# Editing an antibody Fv against a galactitol-specific IIB component

The target was the galactitol-specific IIB component of a Bacillota phosphotransferase system.

Target sequence: MKILTVCGAGQGTSLLLKMNIQEIADELDLDVEVDNTSISTAKTANADLILAGEYHAENAEELEKPVITVEDFMDKEEIKHKLEEFLKKGE

Starting Fv, numbered sequentially along each chain: VH: EVQLVESGGGVVQPGGSLRLSCAVSGFTPINHWTHWVRQAPGKGLDWVSLIKADSGKTYYADSVKGRFTISRDSSKNSLYLQMNSLRTEDTALYYCAKSILLESPDGLSSGLIWGQGTMVTVSS VL: DIQMTQSPSSLSASVGDRVTITCRASQSISSDLNWYQQKPGKAPKLLIYVASTLYSGVPSRFSGSGSGTDFTLTISSLQPEDFATYYCQQKDNIPRTFGPGTKVDIK

Predicted starting complex, target first:
Amino acid sequence: MKILTVCGAGQGTSLLLKMNIQEIADELDLDVEVDNTSISTAKTANADLILAGEYHAENAEELEKPVITVEDFMDKEEIKHKLEEFLKKGE
Amino acid sequence: EVQLVESGGGVVQPGGSLRLSCAVSGFTPINHWTHWVRQAPGKGLDWVSLIKADSGKTYYADSVKGRFTISRDSSKNSLYLQMNSLRTEDTALYYCAKSILLESPDGLSSGLIWGQGTMVTVSS
Amino acid sequence: DIQMTQSPSSLSASVGDRVTITCRASQSISSDLNWYQQKPGKAPKLLIYVASTLYSGVPSRFSGSGSGTDFTLTISSLQPEDFATYYCQQKDNIPRTFGPGTKVDIK
């Protein structure tokens, strides 16, 4: 499963977000690839899921791809809950 | 329904090689880890290896490191175990096991579903 | 690696008996423990996950409990189809290690 993150924060926050998503995936034995990207690059990339901050969510929703809006990229429990809800629908 | 079918087992002399295959069917769109687990006759379950197919990262039990290589062909939904420098203590039924997503009251978790296994016998 | 132990290694019991099997981890694994049942000549089957949640189709006579390092599988009234070997597996860390198993035999 390929996940793209679209985040307006600095590169350190983007790396932490990628690590948090990977940890959550490992807890569930999920096979995922996580990359951080810009909204413009995300429009042309292949991905199964997009995680975006609130500032980018409207632009990402123009794509026919699932989008999760994340309010706080430092909140691992928010991300975990939203990913679990998505995964329940995909199973 | 997920189904796992192992093949490639057989009888081989010590120092020999075998390549095991696991055909995985009946799952999409979310992919989960697939493992090799072995069981010597009359003994318990012994985890051997796993691969994170998307990242390519591999993990091995210490007893098989440097001798066994796990790989995957994503185009065929197939898992492989290349076994080199085989020893008599590698004699076992080799299972392919796949993780599945499970719901619990406190969120999501995972568990294993198993194939029927393929027998590897290492003897003179 | 996290080492898993089980007690007893084997037991003999009669139909209707209450059976208790324990599993211990070498370090805390929270509740990240699964139980598998294996009948002779068959592949293992998932019985319990996250220490205490029964897998679909598992009879209510099975129950699991524990957290941290000590876990218990209980069969409240043993049935003929319950004679098998039971394995715990930790899922807190890689590798996902198994206990050595507990064999439950007919008395």
């Amino acid at each position: 499963m390929k996940i793209l993150t679209v985040c307006g924060a600095g590169q350190g926050t983007s790396l932490l977000l990628k690590m948090n998503i990977q940890e959550i995936a490992d807890e569930l034995d999920l096979d995922v690839e996580v990359d951080n990207t810009s909204i413009s690059t995300a429009k042309t990339a292949n991905a199964d899921l997009i995680l975006a901050g609130e500032y980018h969510a409207e632009n990402a929703e123009e794509l026919e791809k699932p989008v999760i809006t994340v309010e706080d990229f430092m909140d691992k429990e928010e991300i975990k809950h939203k990913l679990e809800e998505f995964l329940k629908k995909g199973e | 329904e997920v189904q796992l079918v192992e093949s490639g087992g057989g009888v081989v002399q010590p120092g020999g090689s075998l390549r095991l295959s696991c055909a995985v069917s009946g799952f999409t769109p979310i992919n989960h880890w697939t493992h090799w687990v072995r069981q010597a006759p009359g003994k318990g379950l012994d985890w051997v290896s796993l691969i994170k197919a998307d990242s390519g990262k591999t993990y091995y039990a210490d007893s098989v490191k440097g001798r066994f290589t796990i790989s995957r062909d994503s185009s065929k939904n197939s898992l492989y175990l290349q076994m080199n420098s085989l020893r008599t203590e590698d004699t076992a039924l080799y299972y392919c096991a796949k993780s599945i997503l499970l719901e619990s009251p406190d969120g999501l978790s995972s568990g294993l579903i198993w194939g029927q296994g393929t027998m590897v016998t290492v003897s003179s | 690696d996290i080492q898993m132990t089980q007690s007893p290694s084997s037991l003999s019991a009669s139909v209707g008996d209450r059976v208790t099997i324990t599993c211990r981890a070498s370090q805390s694994i929270s509740s990240d423990l699964n139980w598998y049942q294996q009948k002779p000549g068959k592949a293992p089957k998932l019985l319990i996950y996250v220490a205490s949640t029964l897998y679909s189709g598992v009879p209510s006579r099975f129950s699991g409990s524990g957290s941290g390092t000590d876990f218990t599988l209980t069969i409240s009234s043993l049935q003929p189809e319950d004679f098998a070997t039971y394995y715990c597996q930790q899922k807190d860390n890689i590798p996902r290690t198994f206990g050595p198993g507990t064999k439950v035999d007919i008395k």

All structures and binding outcomes here are in silico predictions, not measurements.

## 1. VH S110F

Under VH S110F, predicted affinity moved sharply downward from that of the starting design, which remained the reference. VH S110, in CDR-H3, had rested against target L28. With phenylalanine there, the Fv had no reliable placement on the target. The ring was probably too bulky for the space the serine had occupied.

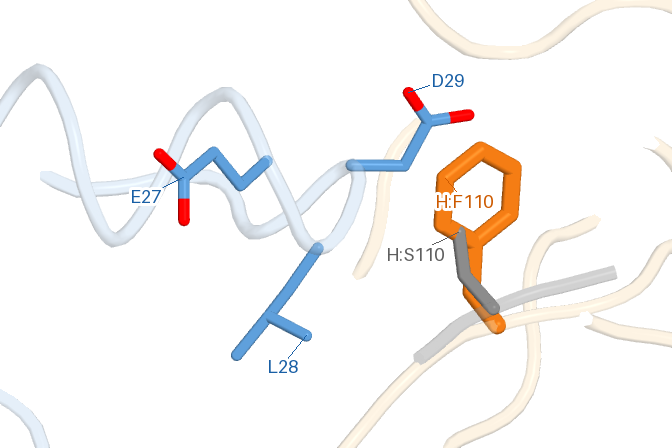
VH S110F near target E27, L28 and D29, with the old side chain gray, the new one orange and target residues blue. Dashes in these pictures mark polar contacts in a single prediction; a bond that most other predictions lack is treated as absent in the text.

## 2. VH N31R+A53R+L108I

Variant VH N31R+A53R+L108I was predicted to be strongly affinity-lowering. VH N31 (CDR-H1) and A53 (CDR-H2) had both hydrogen-bonded to target D31 through their backbones, while VH L108 (CDR-H3) lay against target L28, E84, L87 and K88. No convincing complex emerged. Arginines look attractive beside an aspartate, but they may have crowded this close backbone approach, and the isoleucine could also have been responsible.

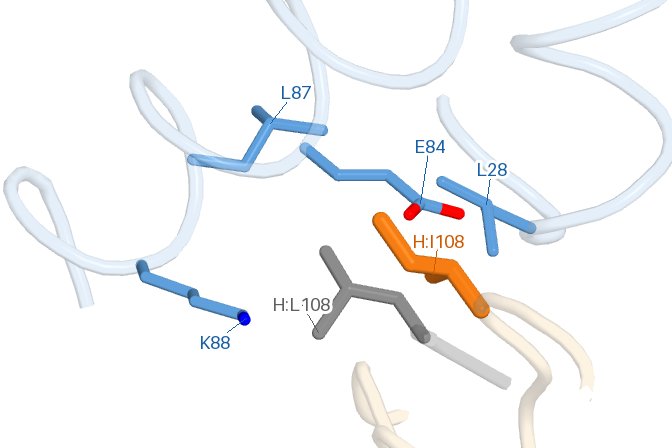
VH L108I overlaid on the reference pose, with target L28, E84, L87 and K88.

## 3. VH H32S+D54E+S110T

Binding-wise, the VH H32S+D54E+S110T variant was predicted to be about unchanged, and it was not kept. In CDR-H1, VH H32 had packed against target D29 and L30, whereas serine only grazed the surface. In CDR-H2, VH E54 lost the aspartate's hydrogen bond to the target M1 backbone and reached V32 and the like-charged E33. VH T110 still touched target L28 and added a hydrogen bond to D29. Gains and losses may have cancelled.

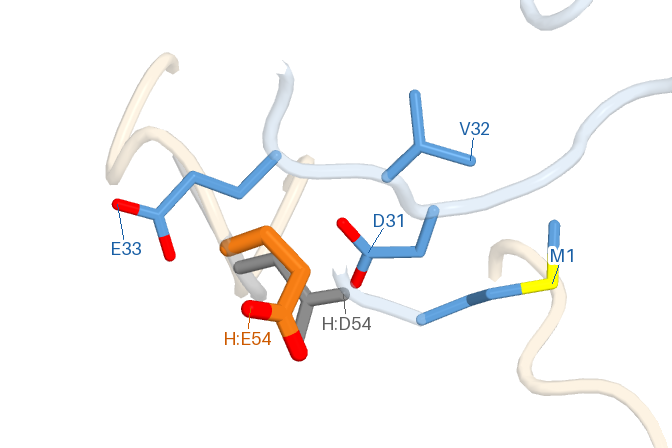
VH D54E with target M1, D31, V32 and E33.

## 4. VH S55G+L101F+S110K

Under VH S55G+L101F+S110K, modelled affinity fell steeply, leaving no dependable pose. VH S55 (CDR-H2) had only brushed target D31, but VH L101 (CDR-H3) had contacted target L28, L87 and E91, and VH S110 also met L28. Enlarging both CDR-H3 residues plausibly overfilled that area, in line with variant 1, though no edit was isolated.

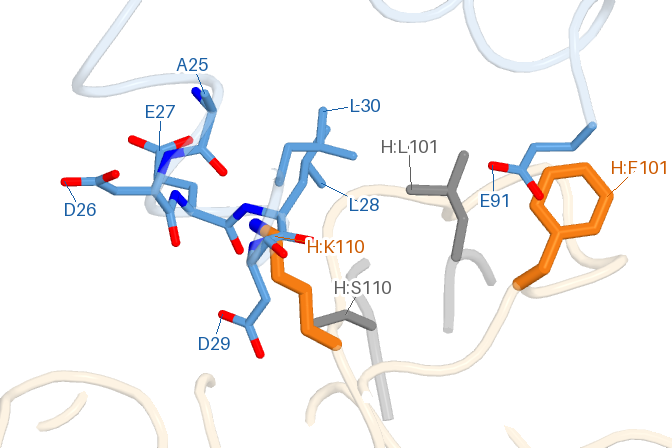
VH L101F+S110K overlaid on the reference pose, with target A25 through L30 and E91.

## 5. VH W33F+S55N + VL R96I

Variant VH W33F+S55N + VL R96I was computed to be roughly affinity-preserving, but in a different pose. VH W33 (CDR-H1) had covered target D26, D29 and D31, and VL R96 (CDR-L3) had formed a salt bridge with target D29. Now VH F33 lay on target L15, L16 and M19, VH N55 hydrogen-bonded to target E23, and VL I96 skimmed target L15. The tie therefore said little about tolerance at the original site, and the reference stayed.

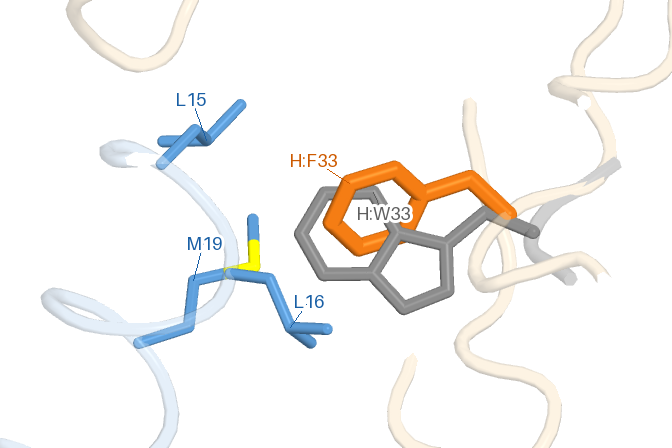
VH W33F with target L15, L16 and M19, the old binder overlaid on the new pose.

## 6. VH G107V

Binding-wise, the VH G107V variant was severely impaired in the prediction. This CDR-H3 glycine had made only glancing contact with target E84, so lost contacts hardly explain why no credible complex remained. Valine branches close to the backbone and may have been incompatible with the loop's shape.

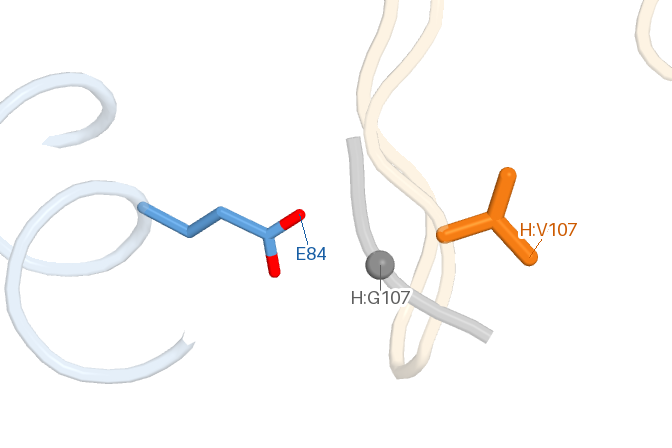
VH G107V overlaid on the reference pose, with target E84.

## 7. VH S55L

Under VH S55L, predicted affinity moved upward, and this variant became the reference. The serine had scarcely reached target D31, and the leucine made no consistent contact at all. Next door, VH D54 lost its packing and backbone hydrogen bond to target D31, but also escaped that residue's negative charge. Reduced repulsion might have helped, although the contacts do not clearly explain the gain.

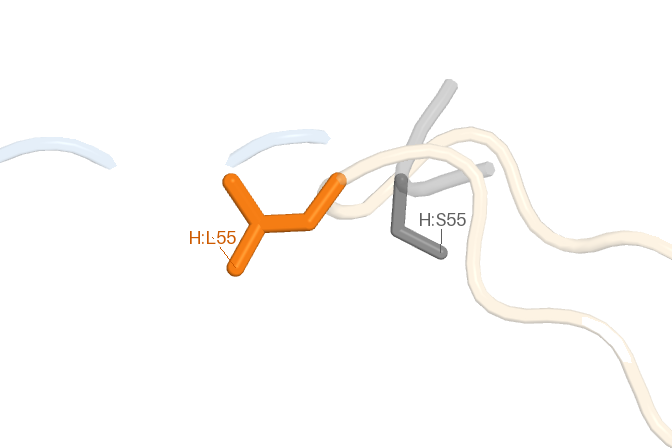
VH S55L, with no target residue close enough to be drawn.

## 8. VH D54T + VL R96G

Variant VH D54T + VL R96G was modelled as strongly affinity-lowering, with no trustworthy pose. In the reference, VH D54 touched target Q22, while VL R96 held the target D26 backbone and the D29 carboxylate. Glycine can replace neither of the arginine's interactions, making it the likelier culprit, but the two edits were not separated.

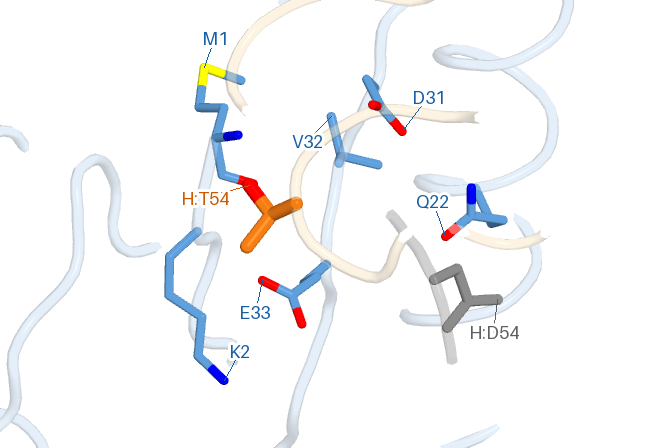
VH D54T overlaid on the reference pose, with target M1, Q22, D31 and E33.

## 9. VH I30F+D54E + VL T53S

Binding-wise, the VH I30F+D54E + VL T53S variant was predicted to be improved, and all three edits entered the reference. In CDR-H1, VH I30 had been touching only target L87. Phenylalanine spread across target M1, F86, L87 and G90, and neighbouring VH P29 gained contact with target G90 and E91.

VH E54 traded target Q22 for packing on D31 and V32 and a backbone hydrogen bond to D31, at the price of approaching acidic E33. VL position 53 (CDR-L2) had no stable contact before or after. An aromatic ring filling a hydrophobic patch is an appealing explanation, though it was not tested alone.

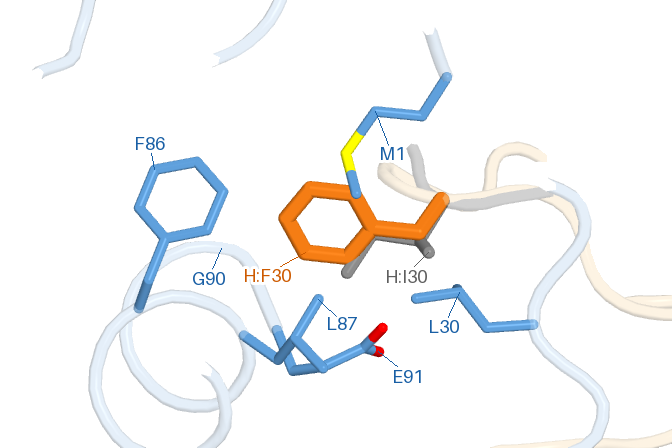
VH I30F with target M1, L30, F86, L87, G90 and E91.

## 10. VH E54T

Under VH E54T, computed affinity hardly moved, so the reference kept glutamate. Threonine preserved the backbone hydrogen bond to target D31, added another bond to that residue, and lay against V32 and E33 without charge repulsion. This tidier chemistry brought no gain, suggesting that the side chain here contributed little.

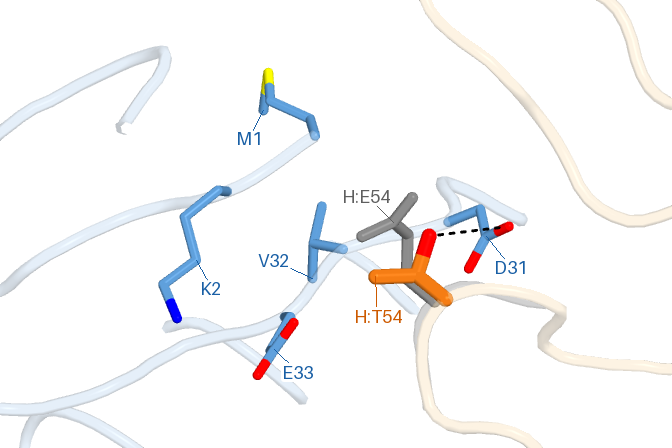
VH E54T with target D31, V32 and E33.

## 11. VH S99R+L101F+L108A

Variant VH S99R+L101F+L108A was predicted to lower affinity greatly, and its placement became uncertain. Within CDR-H3, VH S99 had hydrogen-bonded to target D29, VH L101 had touched target L28, and VH L108 had spanned target L28, E84, L87 and K88. Arginine and phenylalanine may have been too large, while alanine would remove much of the leucine's packing. Any of these could have mattered.

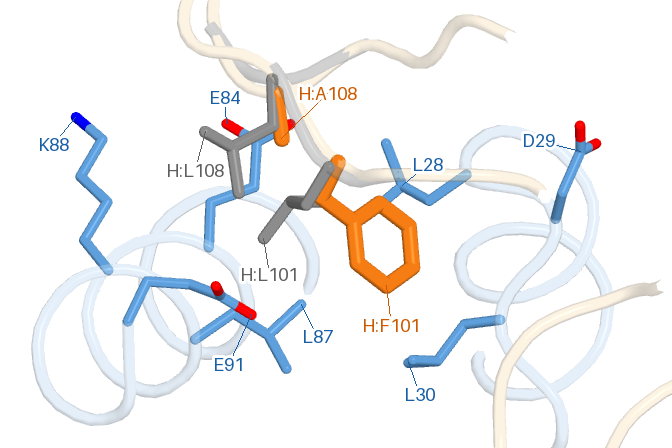
VH L101F+L108A overlaid on the reference pose, with target L28, E84, L87, K88 and E91.

## 12. VH F30M+S99D+E103N

Binding-wise, the VH F30M+S99D+E103N variant was modelled as badly impaired, without a well-defined complex. It gave up the VH F30 ring on the hydrophobic patch and altered VH E103 (CDR-H3), which had leaned on target K88. It also replaced the VH S99 hydroxyl, a hydrogen-bond partner of target D29, with a negative charge. Repulsion there is plausible, but the blame could not be divided.

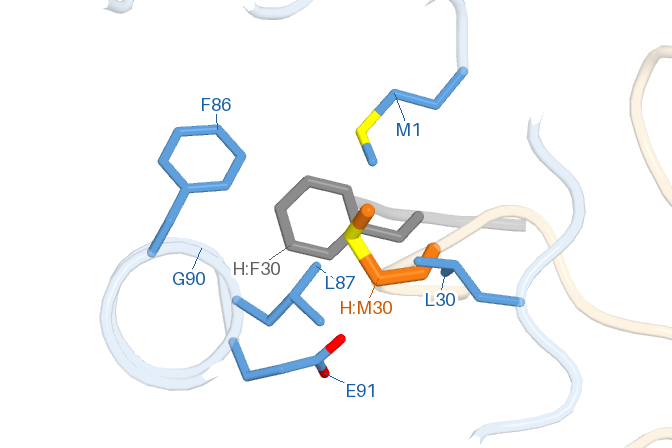
VH F30M overlaid on the reference pose, with target M1, F86, L87 and G90.

## 13. VH H32L+G107K

Under VH H32L+G107K, predicted affinity rose, and the pair joined the reference. VH L32 packed against target D29 and L30 as histidine had, and VH K107 only brushed target E84, with no salt bridge. The contact changes lay elsewhere: VH N31 and H35 gained hydrogen bonds to target D31 and D29 respectively, VH A53 reached target E33, and VH E54 let go of target D31 and V32.

The loops may have settled more favourably, through either edit. Accepting lysine also showed that VH position 107 did not strictly need glycine.

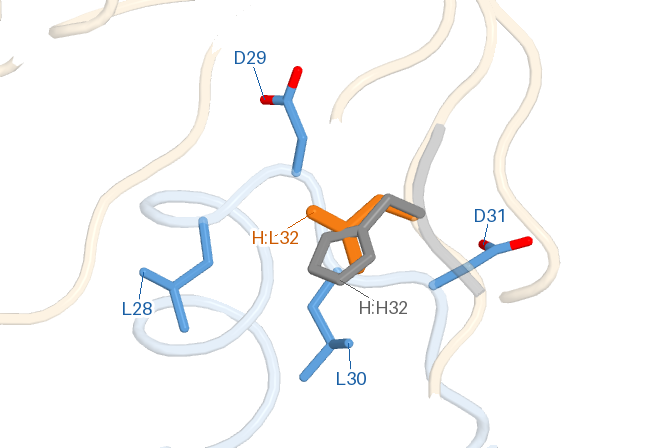
VH H32L with target L28, D29, L30 and D31.

## 14. VH F30I+A53P+S110R

Variant VH F30I+A53P+S110R was computed to be strongly affinity-lowering and found no secure pose. Isoleucine removed the ring that had covered target M1, F86, L87 and G90. VH A53 had bonded to target D31 through its backbone, and proline has no amide hydrogen to donate. VH S110 had bonded to the target L28 backbone, where arginine again introduced bulk. Each was a reasonable suspect.

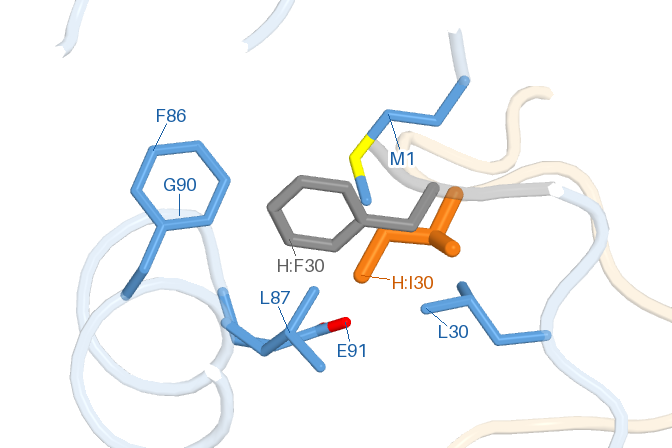
VH F30I overlaid on the reference pose, with target M1, F86, L87 and G90.

## 15. VH K52T+L101R+S109D

Binding-wise, the VH K52T+L101R+S109D variant was predicted to be far weaker, with no clear binding mode. Threonine could not maintain the salt bridge from VH K52 (CDR-H2) to target D26. In CDR-H3, VH L101 had contacted target E91 and VH S109 had grazed target L28. The lost ion pair, the new loop charges, or both may have caused the drop.

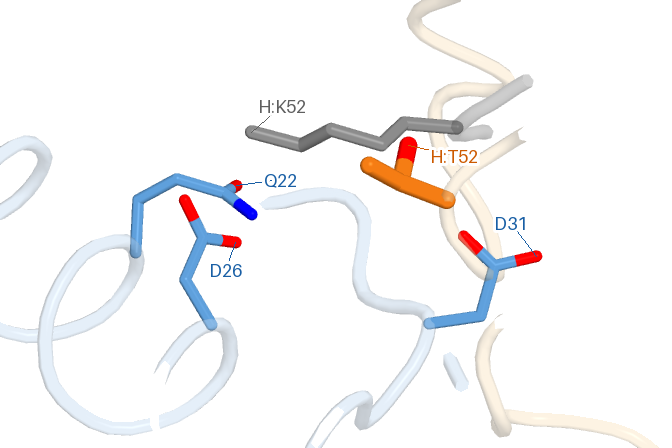
VH K52T overlaid on the reference pose, with target Q22, D26 and D31.

## 16. VH N31G+L101N

Under VH N31G+L101N, modelled affinity dropped a long way, and the Fv could not be placed reliably. VH N31 had held target D31 through backbone pairing and a further hydrogen bond, and glycine may have loosened that segment. Asparagine also made VH position 101 polar where leucine had lain against target E91. Their separate effects remained unknown.

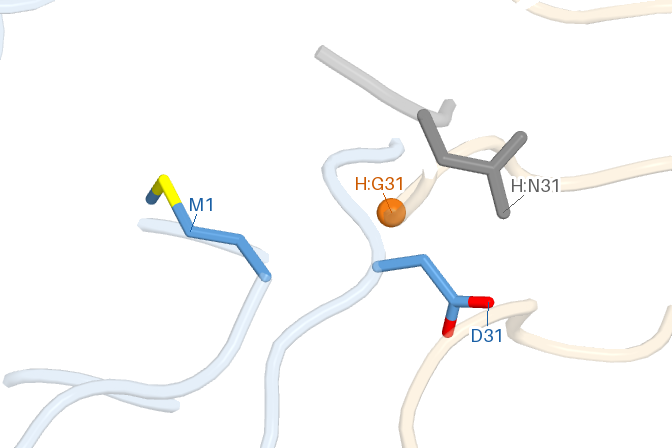
VH N31G overlaid on the reference pose, with target M1 and D31.

## 17. VH W33K

Variant VH W33K was predicted to be strongly affinity-lowering, leaving no convincing complex. The tryptophan had stretched across target D26, D29 and D31 while its backbone paired with that of D29. Lysine offered a complementary charge, so its failure suggests that the broad, rigid ring mattered more here than electrostatic attraction.

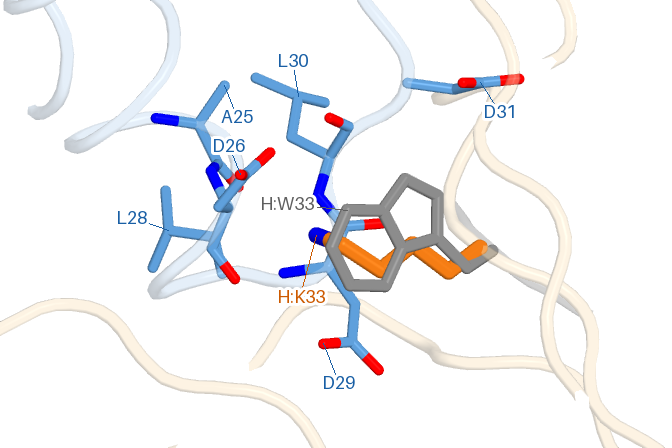
VH W33K overlaid on the reference pose, with target D26, D29, L30 and D31.

## What this target wants from a binder

The best design was variant 13, carrying VH I30F+H32L+D54E+S55L+G107K + VL T53S. Its predicted binding was far better than that of the start, and its interface was modelled with confidence.

Final sequences: VH: EVQLVESGGGVVQPGGSLRLSCAVSGFTPFNLWTHWVRQAPGKGLDWVSLIKAELGKTYYADSVKGRFTISRDSSKNSLYLQMNSLRTEDTALYYCAKSILLESPDKLSSGLIWGQGTMVTVSS VL: DIQMTQSPSSLSASVGDRVTITCRASQSISSDLNWYQQKPGKAPKLLIYVASSLYSGVPSRFSGSGSGTDFTLTISSLQPEDFATYYCQQKDNIPRTFGPGTKVDIK

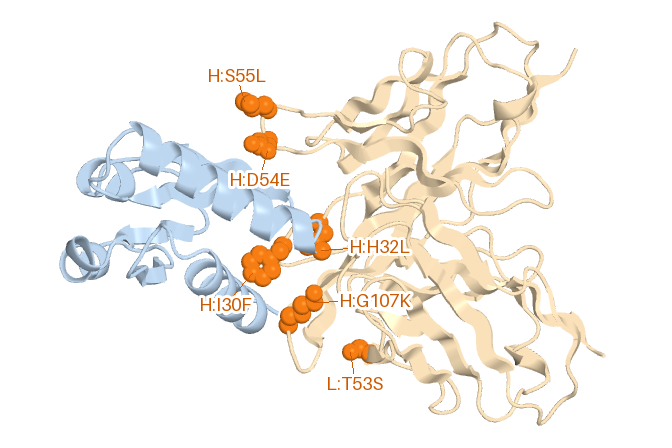
The final complex, with the target pale blue, the binder pale orange and side chains that differ from the start as orange spheres.

The predictions favour gripping the target's acidic stretch from D26 to D31. Basic side chains supplied salt bridges: VH K52 to target D26, framework VH R72 to target D31, and VL K91 and R96 to target D29. VH N31, W33 and A53 added backbone hydrogen bonds, and VH H35 and S99 offered polar partners for target D29. In this pose, a large aromatic appears preferred at VH position 33, and a small hydroxyl side chain at VH position 110.

They also favour hydrophobic cover around the target's C-terminal helix, with VH F30 against target M1, F86, L87 and G90, and VH L108 against target E84, L87 and K88. Alongside, VH L101 met target E91 and VH E103 paired with target K88. Most of these preferences rest on contacts and combined edits, so they are less certain than the single-edit results.

At the edge, the predictions favour leucine over serine at VH position 55 and accept glutamate or threonine at VH position 54. They argue directly against VH W33K, G107V and S110F, and more tentatively against removing the salt bridges or putting a charge at VH position 99. Positive charge added near this acidic site is unlikely to help if it costs the close fit.